# Antibody recognition of a bacterial UPF0235 protein

The target is the UPF0235 protein FHS83_001546 from Alphaproteobacteria, or possibly one domain of it. Its site spans a face of β-strands, with adjoining loops and parts of helices.

Target: MDETVTFHVRLTPKGGRDAVEGWETASDGSRHVKARVRAVPEDGKANAALVQLLAKTLGVPKSAIEIVAGATARLKRIEARGENLRARLEAL

Starting antibody Fv: VH: QVQLQQSGAELVRPGTSVKVSCKASGYDFAYSDMEWIKQRPGQGLEWIGVILVLFGSTNYNEKFRVKATLTADKSSSTAYMQLSSLTSDDSAVYFCARSQFKYWGQGTLVTVSA VL: DIVMTQAAPSVPVTPGESVSISCRSSKSLSEGGYLDMLFWFLQRPGQSPQVLIYRATNRDSGVPDRFSGSGSGTAFTLRISRVEAEDVGVYYCMQTSYETDTFGSGTRLEIK

A model of the two together, with the target as the first chain:
Amino acid sequence: MDETVTFHVRLTPKGGRDAVEGWETASDGSRHVKARVRAVPEDGKANAALVQLLAKTLGVPKSAIEIVAGATARLKRIEARGENLRARLEAL
Amino acid sequence: QVQLQQSGAELVRPGTSVKVSCKASGYDFAYSDMEWIKQRPGQGLEWIGVILVLFGSTNYNEKFRVKATLTADKSSSTAYMQLSSLTSDDSAVYFCARSQFKYWGQGTLVTVSA
Amino acid sequence: DIVMTQAAPSVPVTPGESVSISCRSSKSLSEGGYLDMLFWFLQRPGQSPQVLIYRATNRDSGVPDRFSGSGSGTAFTLRISRVEAEDVGVYYCMQTSYETDTFGSGTRLEIK
């Protein structure tokens, strides 16, 4: 089943490693995925690294991952397309 | 076809709360986002925030972080916005929108009057 | 917060002619090296806003090709060729590149 799913990621650039660190629940109950990349934020490097990291983690091509809001912010809205994405995201 | 039907006009007193609803049809509500936008009479548009329904994720304009609370009920396919501690500055039309602003509800007029 | 400036509060136009509406952001929308997340909307009197352009240059489906978006970074333009009576309304730009989405103040298109 092909799904289109949106979620928030809070990205730390220059974070020493490329990693998806799981879900975090804020004090108001809001949930987002924490991620970090080695890449610096300049010239789109951190965004490109994030897209690659999410594609690998979710098992989809890079073309299936899009930053749809917040490209210049740490809190980014991601749209992902592919099979079983709800289940894969829940398992992070 | 995507449709967003908002609840009807509200006339409320200062210091009270109001809850505006936005009922969705024509798509899978659980996979959807819902944006909320304020427009005071004769004035421009102001973004309140967004809820991503599937995982309960929200992002608010800091101006509205205390004023507005965004929720969703998957079983009724309805998104809600609650406005608290109402003042005359809250009198406006409030819109819901989805799919990165592609689809809009018809708007809900809220009038705060003593 | 990012301020979106539409310097002209209204623009008069003769039917059949072309008009351009400007929008400027207080910071570059492409600072992260990603697509400029800039929208253009039309709000006709008494109606909800309608998206015309997304990502600065992409026309939404069903929007006539006489509407076009251009620009990048901090300066953006909506061009309307062969203006028709149905184009009357208020045009807003909006950015979603930063954490808080912000609209421009609006530019009213008036037939003269």

Residues are numbered sequentially along each chain. H: and L: mark the antibody's heavy and light chains, and target residues have no prefix. Each round mutates the template, the best design so far, and is compared with it. All structures and outcomes are computed predictions, untested by experiment.

## 1. H:F55L/L:G32F

H:F55, in CDR-H2, rests against W23, L89 and E90. The backbone of L:G32, in CDR-L1, hydrogen-bonds to G44 and N47.

The variant is far inferior by the score. It cannot be placed reliably on the target, so contacts offer no explanation.

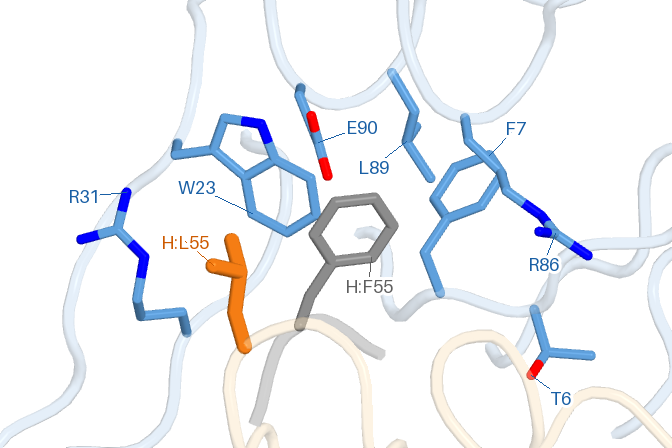
H:F55L near W23, L89 and E90, with the old side chain gray, the new one orange and target residues blue. Throughout, dashed lines are the polar contacts of just the one model drawn; the description keeps to bonds found in a majority of the models.

## 2. H:F55Y/L:Y34D

H:F55 gains a hydroxyl, while L:Y34, which lies on I67 and A71 and hydrogen-bonds to the I67 backbone, becomes an acid.

A much weaker binder is expected. H:Y55 keeps W23 but trades L89 and E90 for R31, and L:D34 moves to N47. Leaving the I67 backbone without its partner may contribute.

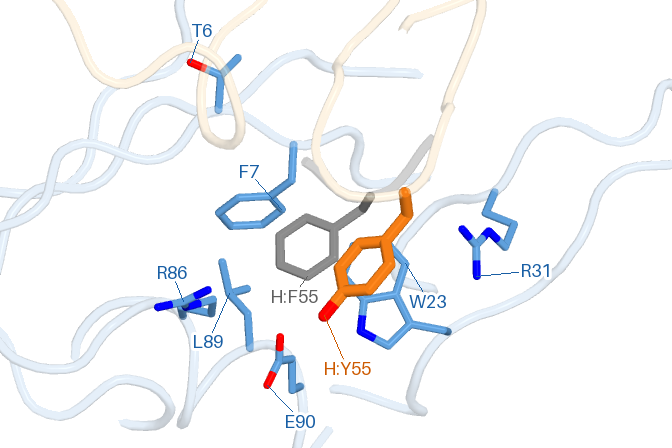
H:F55Y beside W23, R31, L89 and E90.

## 3. H:Y31L/L:M37Y

H:Y31, in CDR-H1, covers E3, V5 and R86 and hydrogen-bonds to E3. L:M37, in CDR-L1, contacts I67, V68, A69 and A71.

The pair is predicted to improve binding and becomes the template. H:L31 retains the packing and makes a backbone hydrogen bond with T6. L:Y37 lies on V68 and A71 and hydrogen-bonds to the I67 backbone. Satisfying these strand backbones plausibly outweighs losses such as the H:D33 salt bridge to R77, though the mutations' shares are unknown.

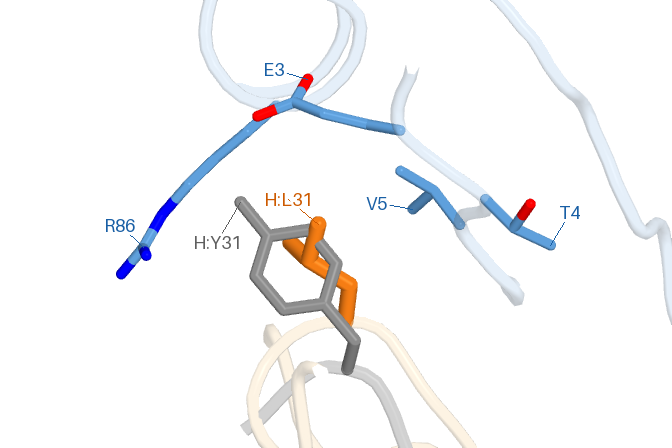
H:Y31L among E3, T4, V5 and R86.

## 4. H:S32Q/H:Q100Y

H:S32 only grazes T6, and H:Q100, in CDR-H3, leans on V68.

This design is inferior by the score. H:Q32 hydrogen-bonds to the T4 backbone, H:Y100 reaches both V68 and R77, and the H:D33 salt bridge returns. These gains leave the decline unexplained.

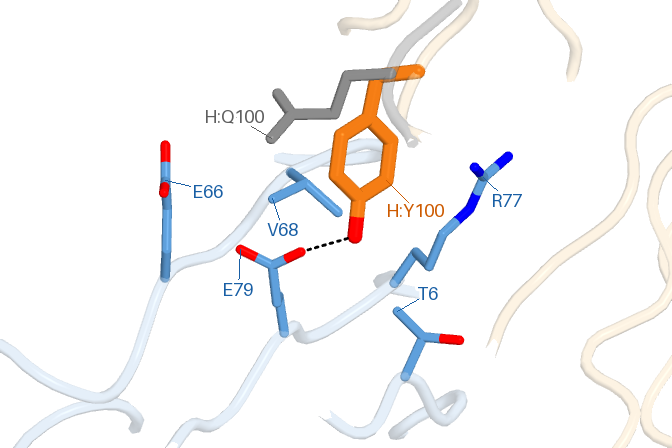
H:Q100Y near E66, V68, R77 and E79.

## 5. L:L29M/L:Y34N

L:L29 has no lasting target contact, and in this template L:Y34 merely brushes G44, N47 and A48.

The changes are predicted to be harmless but bring no gain, so the template stays. L:N34 hydrogen-bonds to N47, and L:M29 skims T72. The ring at L:34 may be dispensable now that L:Y37 engages I67.

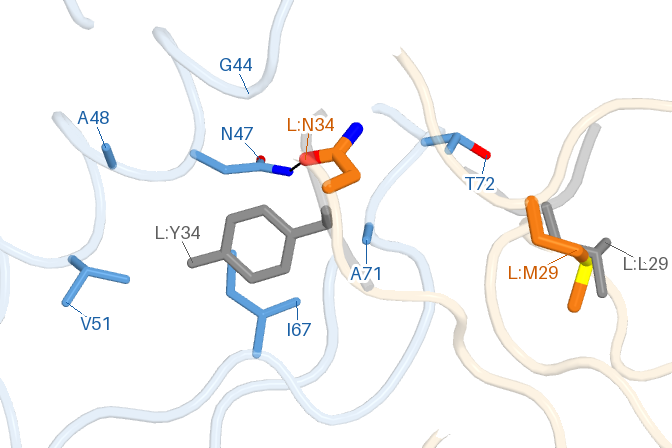
L:Y34N and L:L29M with G44, N47, A48 and T72.

## 6. L:G33H/L:E99V

L:G33 makes no persistent contact, whereas L:E99, in CDR-L3, lies against L75.

Binding is predicted to be impaired. L:H33 hardly reaches D43, and L:V99 leaves L75 for a faint contact with A73. Losing glycine's flexibility or adding a β-branched residue could strain these loops.

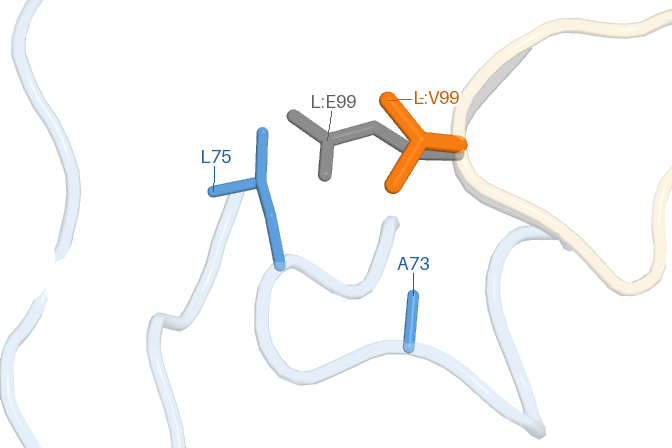
L:E99V beside A73 and L75.

## 7. H:D33S/H:F55I

H:D33 is in marginal contact with T6 and R77. H:F55 now spans W23, R31, L89 and E90.

The variant is expected to be a far weaker binder. H:S33 sits on T6, and H:I55 keeps only W23 and R31, while neighboring H:S57 loses its bond to the R31 backbone. Removing an acid near R77 may be costly, but neither mutation is isolated.

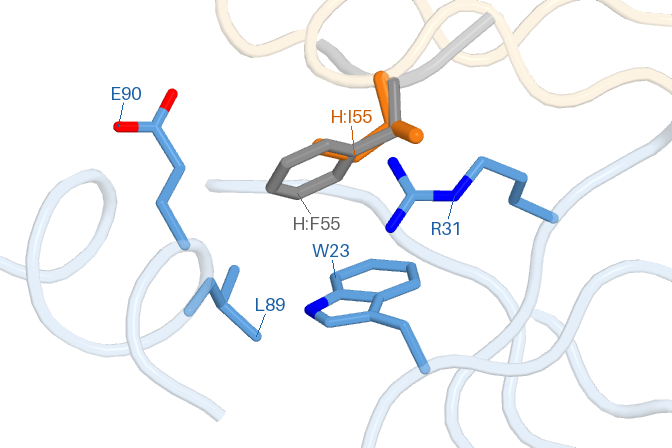
H:F55I with W23, R31, L89 and E90.

## 8. H:Q100P/L:S97V

H:Q100 contacts V68, and L:S97 hydrogen-bonds through its backbone to A71 and T72.

Predicted binding is about unchanged, and the template is kept. H:P100 gives up V68, while L:V97 preserves the backbone bonds and adds packing on T72. Main-chain pairing probably explains why L:97 can do without its hydroxyl.

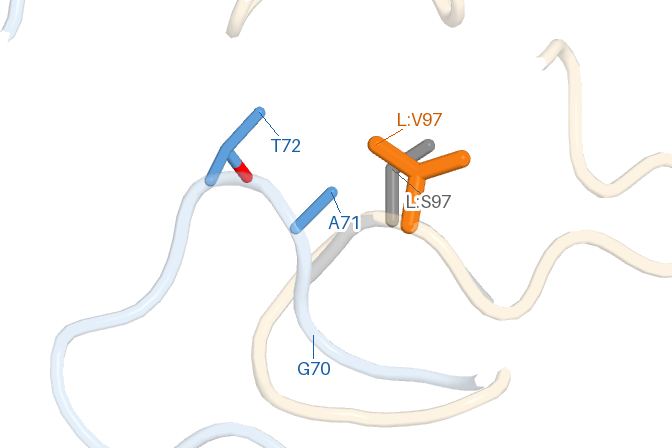
L:S97V alongside G70, A71 and T72.

## 9. H:F55D/L:T96F

H:F55 occupies its patch around W23. L:T96, in CDR-L3, touches A69 and pairs with the G70 backbone.

The combination is predicted to be very harmful. L:F96 keeps those contacts and adds V68, but H:D55 retains only R31, and nearby bonds to the R31 backbone and S30 disappear. A carboxylate likely suits the nonpolar surface of W23 and L89 poorly.

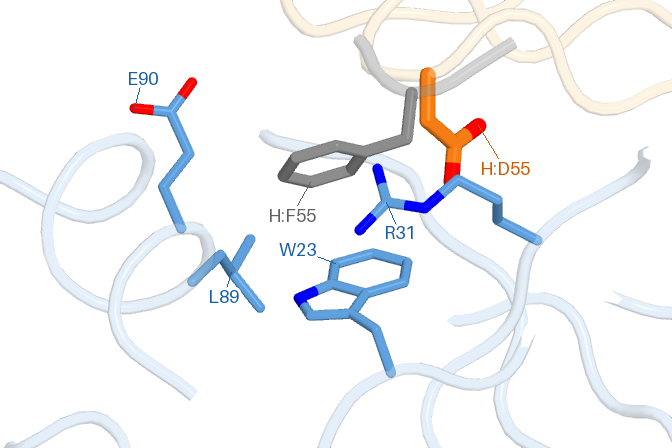
H:F55D near W23, R31, L89 and E90.

## 10. H:F55L/H:T58S

Leucine again replaces the ring that spans W23, R31, L89 and E90, this time with a mutation at H:T58, whose backbone hydrogen-bonds to S30.

The design is level with the template by the score and is not adopted. H:L55 holds W23 and R31, and H:S58 keeps the S30 bond. Contact with L89 and E90 thus seems optional, casting suspicion on L:G32F in round 1, although the template has since changed.

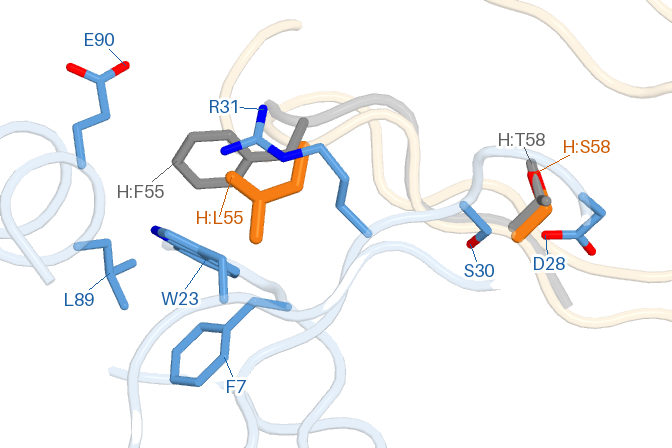
H:F55L and H:T58S with W23, S30 and R31.

## 11. L:T96N/L:D101F

L:T96 contacts A69 and the G70 backbone, while L:D101, also in CDR-L3, scarcely meets R77.

A stronger binder is expected, and both mutations enter the template. L:N96 keeps the old contacts and adds a hydrogen bond to the V68 backbone. L:F101 settles against A69 and R77. An amide suits an exposed strand backbone, and a ring can cover both a methyl group and an arginine's flank, so either may help.

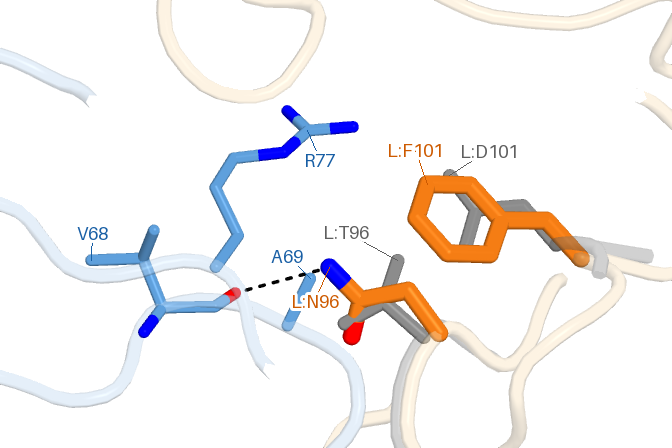
L:T96N and L:D101F against V68, A69 and R77.

## 12. H:F55E/L:S97V

H:F55 lies between W23, R31, L89 and E90, and L:S97 pairs with the backbone of A71 and T72.

The result is markedly inferior by the score. H:E55 forms a salt bridge with R31 but brings its charge close to E90. L:V97 behaves as in round 8, where it was tolerated, so repulsion or burial of the new acid is the likelier cause.

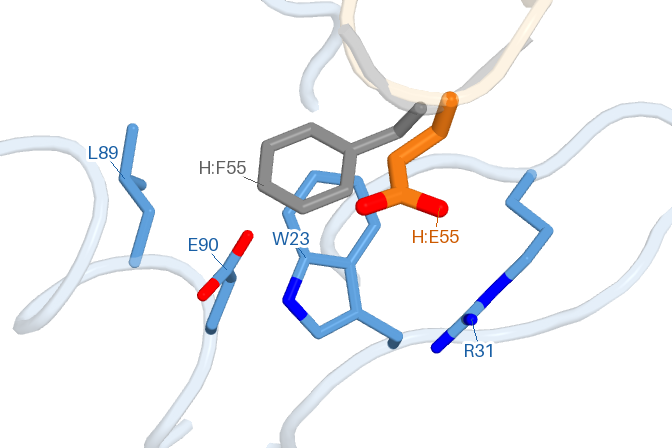
H:F55E among W23, R31, L89 and E90.

## 13. H:F55T/L:E99A

The H:F55 ring on the W23 patch gives way to a small polar residue. L:E99, now only grazing A73 and L75, is shortened.

Predicted binding neither improves nor suffers appreciably, leaving the template in place. H:T55 touches W23 and R31 and hydrogen-bonds to the R31 backbone, perhaps making up for the bond H:S57 loses there. L:A99 remains peripheral.

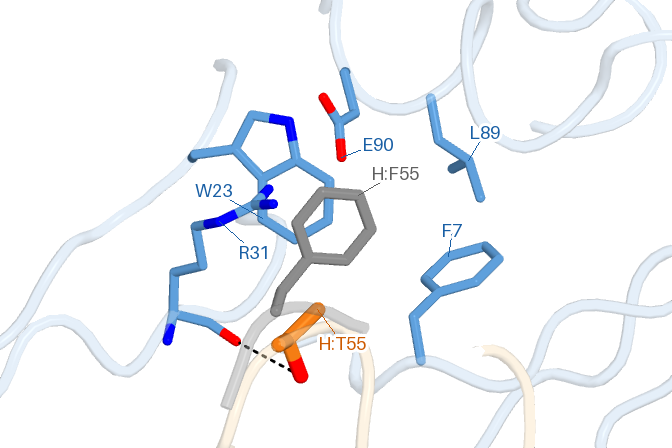
H:F55T next to F7, W23 and R31.

## 14. H:S99F/L:Y98D

H:S99, in CDR-H3, has no stable target contact. L:Y98, in CDR-L3, rests on T72.

These mutations are predicted to be harmful. H:F99 only brushes E79, L:D98 makes little contact with the T72 loop, and L:Y37 loses its I67 bond. The ring may be needed to cover T72, though added bulk at H:99 could also shift the fit.

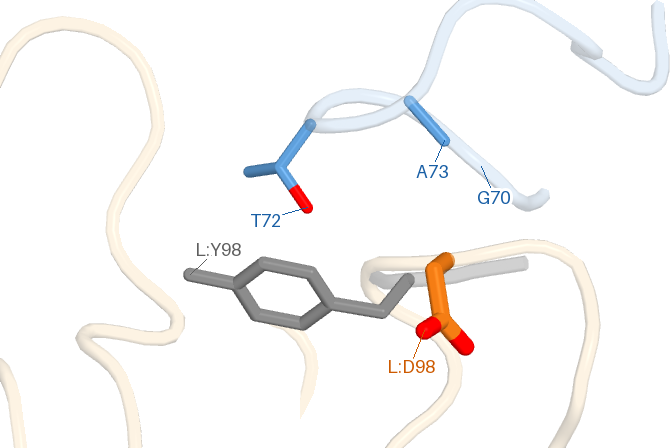
L:Y98D by G70, T72 and A73.

## 15. H:T58Y/L:E31Y

H:T58 hydrogen-bonds to S30 through both backbone and side chain. L:E31, in CDR-L1, contacts G44 and hydrogen-bonds to N47.

An equally strong binder, more or less, is expected, and the template stands. H:Y58 keeps the backbone bond and leans on S30, while L:Y31 covers G44, N47 and A71. New packing apparently offsets the lost side-chain hydrogen bonds.

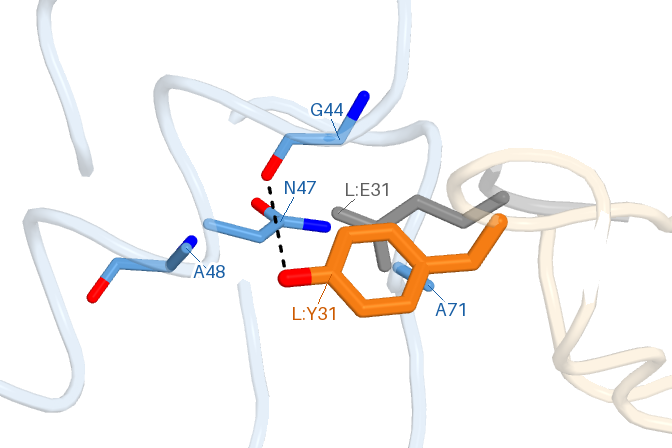
L:E31Y near G44, N47, A48 and A71.

## 16. H:S57V/L:Y98S

H:S57, in CDR-H2, hydrogen-bonds to H8 and the R31 backbone, and L:Y98 covers T72.

Binding is predicted to be severely impaired. H:V57 presses on H8 and R31 without bonding to them, H:T58 loses its backbone bond to S30, and L:S98 largely withdraws from T72. Both the missing hydroxyl and the missing ring may matter.

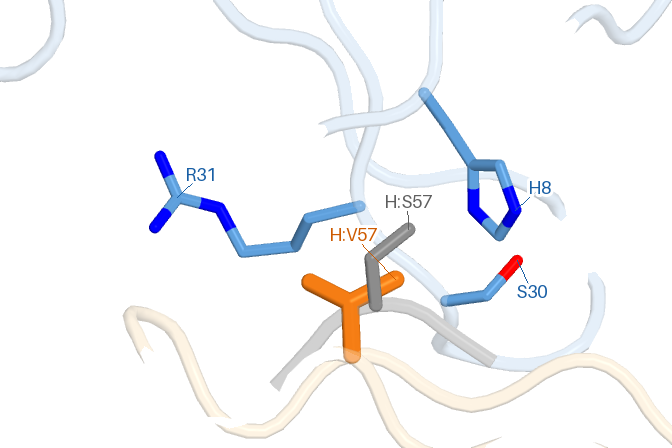
H:S57V with H8, S30 and R31.

## 17. L:N96R/L:Y98Q

L:N96 contacts A69 and bonds to the V68 and G70 backbones. L:Y98 sits against T72.

The variant is expected to be a weaker binder. L:R96 keeps the bonds but places positive charge near R77, and L:Q98 hardly contacts T72. Repulsion and lost packing probably outweigh a new salt bridge from L:E99 to R10.

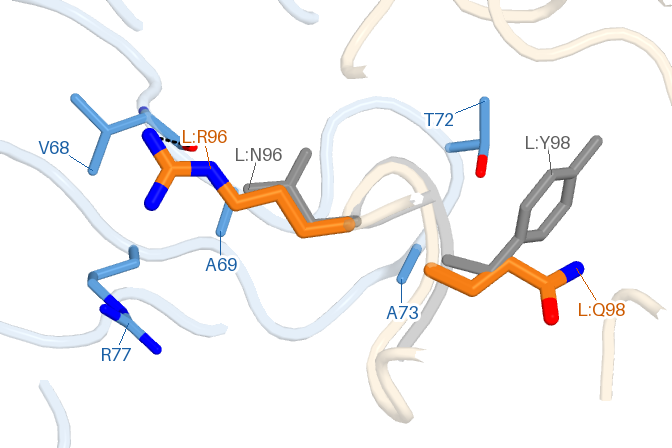
L:N96R and L:Y98Q near V68, A69, T72 and R77.

## 18. H:S57H/L:G32Y

H:S57 links H8 and the R31 backbone, while L:G32 now only skirts D43 and G44.

By the score, this design is inferior. H:H57 hydrogen-bonds to H8 and H32, and L:Y32 lies on P41 and E42, pairing with the D43 and G44 backbones. Yet bonds to the R31 backbone and from the H:T58 backbone to S30 vanish, as with H:V57, suggesting that larger residues at H:57 displace the loop.

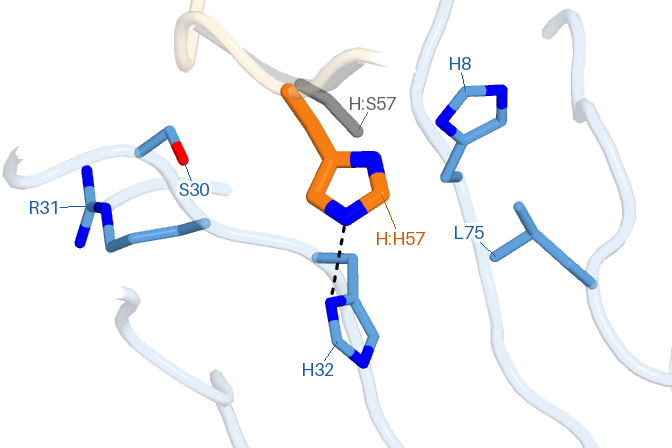
H:S57H among H8, S30, R31, H32 and L75.

## What the target wants

The best design comes from round 11 and carries H:Y31L/L:M37Y/L:T96N/L:D101F. It is superior to the start by the score, with a confidently modelled interface.

Final Fv: VH: QVQLQQSGAELVRPGTSVKVSCKASGYDFALSDMEWIKQRPGQGLEWIGVILVLFGSTNYNEKFRVKATLTADKSSSTAYMQLSSLTSDDSAVYFCARSQFKYWGQGTLVTVSA VL: DIVMTQAAPSVPVTPGESVSISCRSSKSLSEGGYLDYLFWFLQRPGQSPQVLIYRATNRDSGVPDRFSGSGSGTAFTLRISRVEAEDVGVYYCMQNSYETFTFGSGTRLEIK

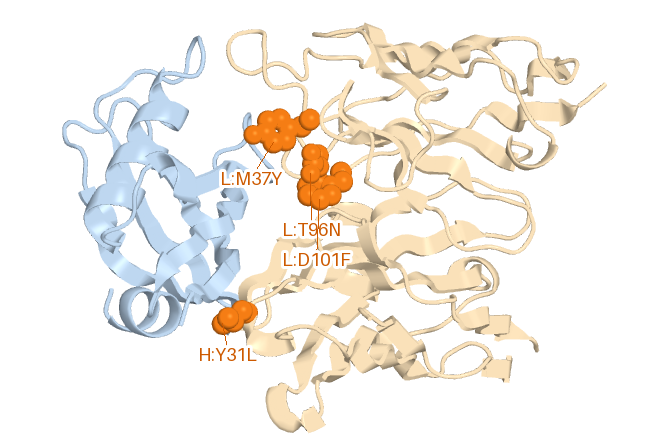
The final complex, with the target pale blue, the antibody pale orange and mutated side chains as orange spheres.

The predictions favor hydrogen bonds to the target's backbone from I67 to T72, supplied by tyrosine at L:37, asparagine at L:96 and the main chain of L:96 and L:97. They also favor rings at L:98 on T72 and at L:101 on A69 and R77. H:E35 and L:R55, never varied, form salt bridges with R77 and E66.

On the heavy chain, they favor leucine at H:31 over V5, a small hydroxyl at H:57, and an uncharged residue against W23 at H:55. Phenylalanine, leucine and threonine serve there, though tyrosine and isoleucine appear only in poor designs. H:L52, also unvaried, supplies nonpolar packing from T6 to H8 and on R77.

They discourage acids at H:55, positive charge at L:96, larger residues at H:57 and aromatics at L:32. Because every round pairs mutations, each single-residue preference remains an inference.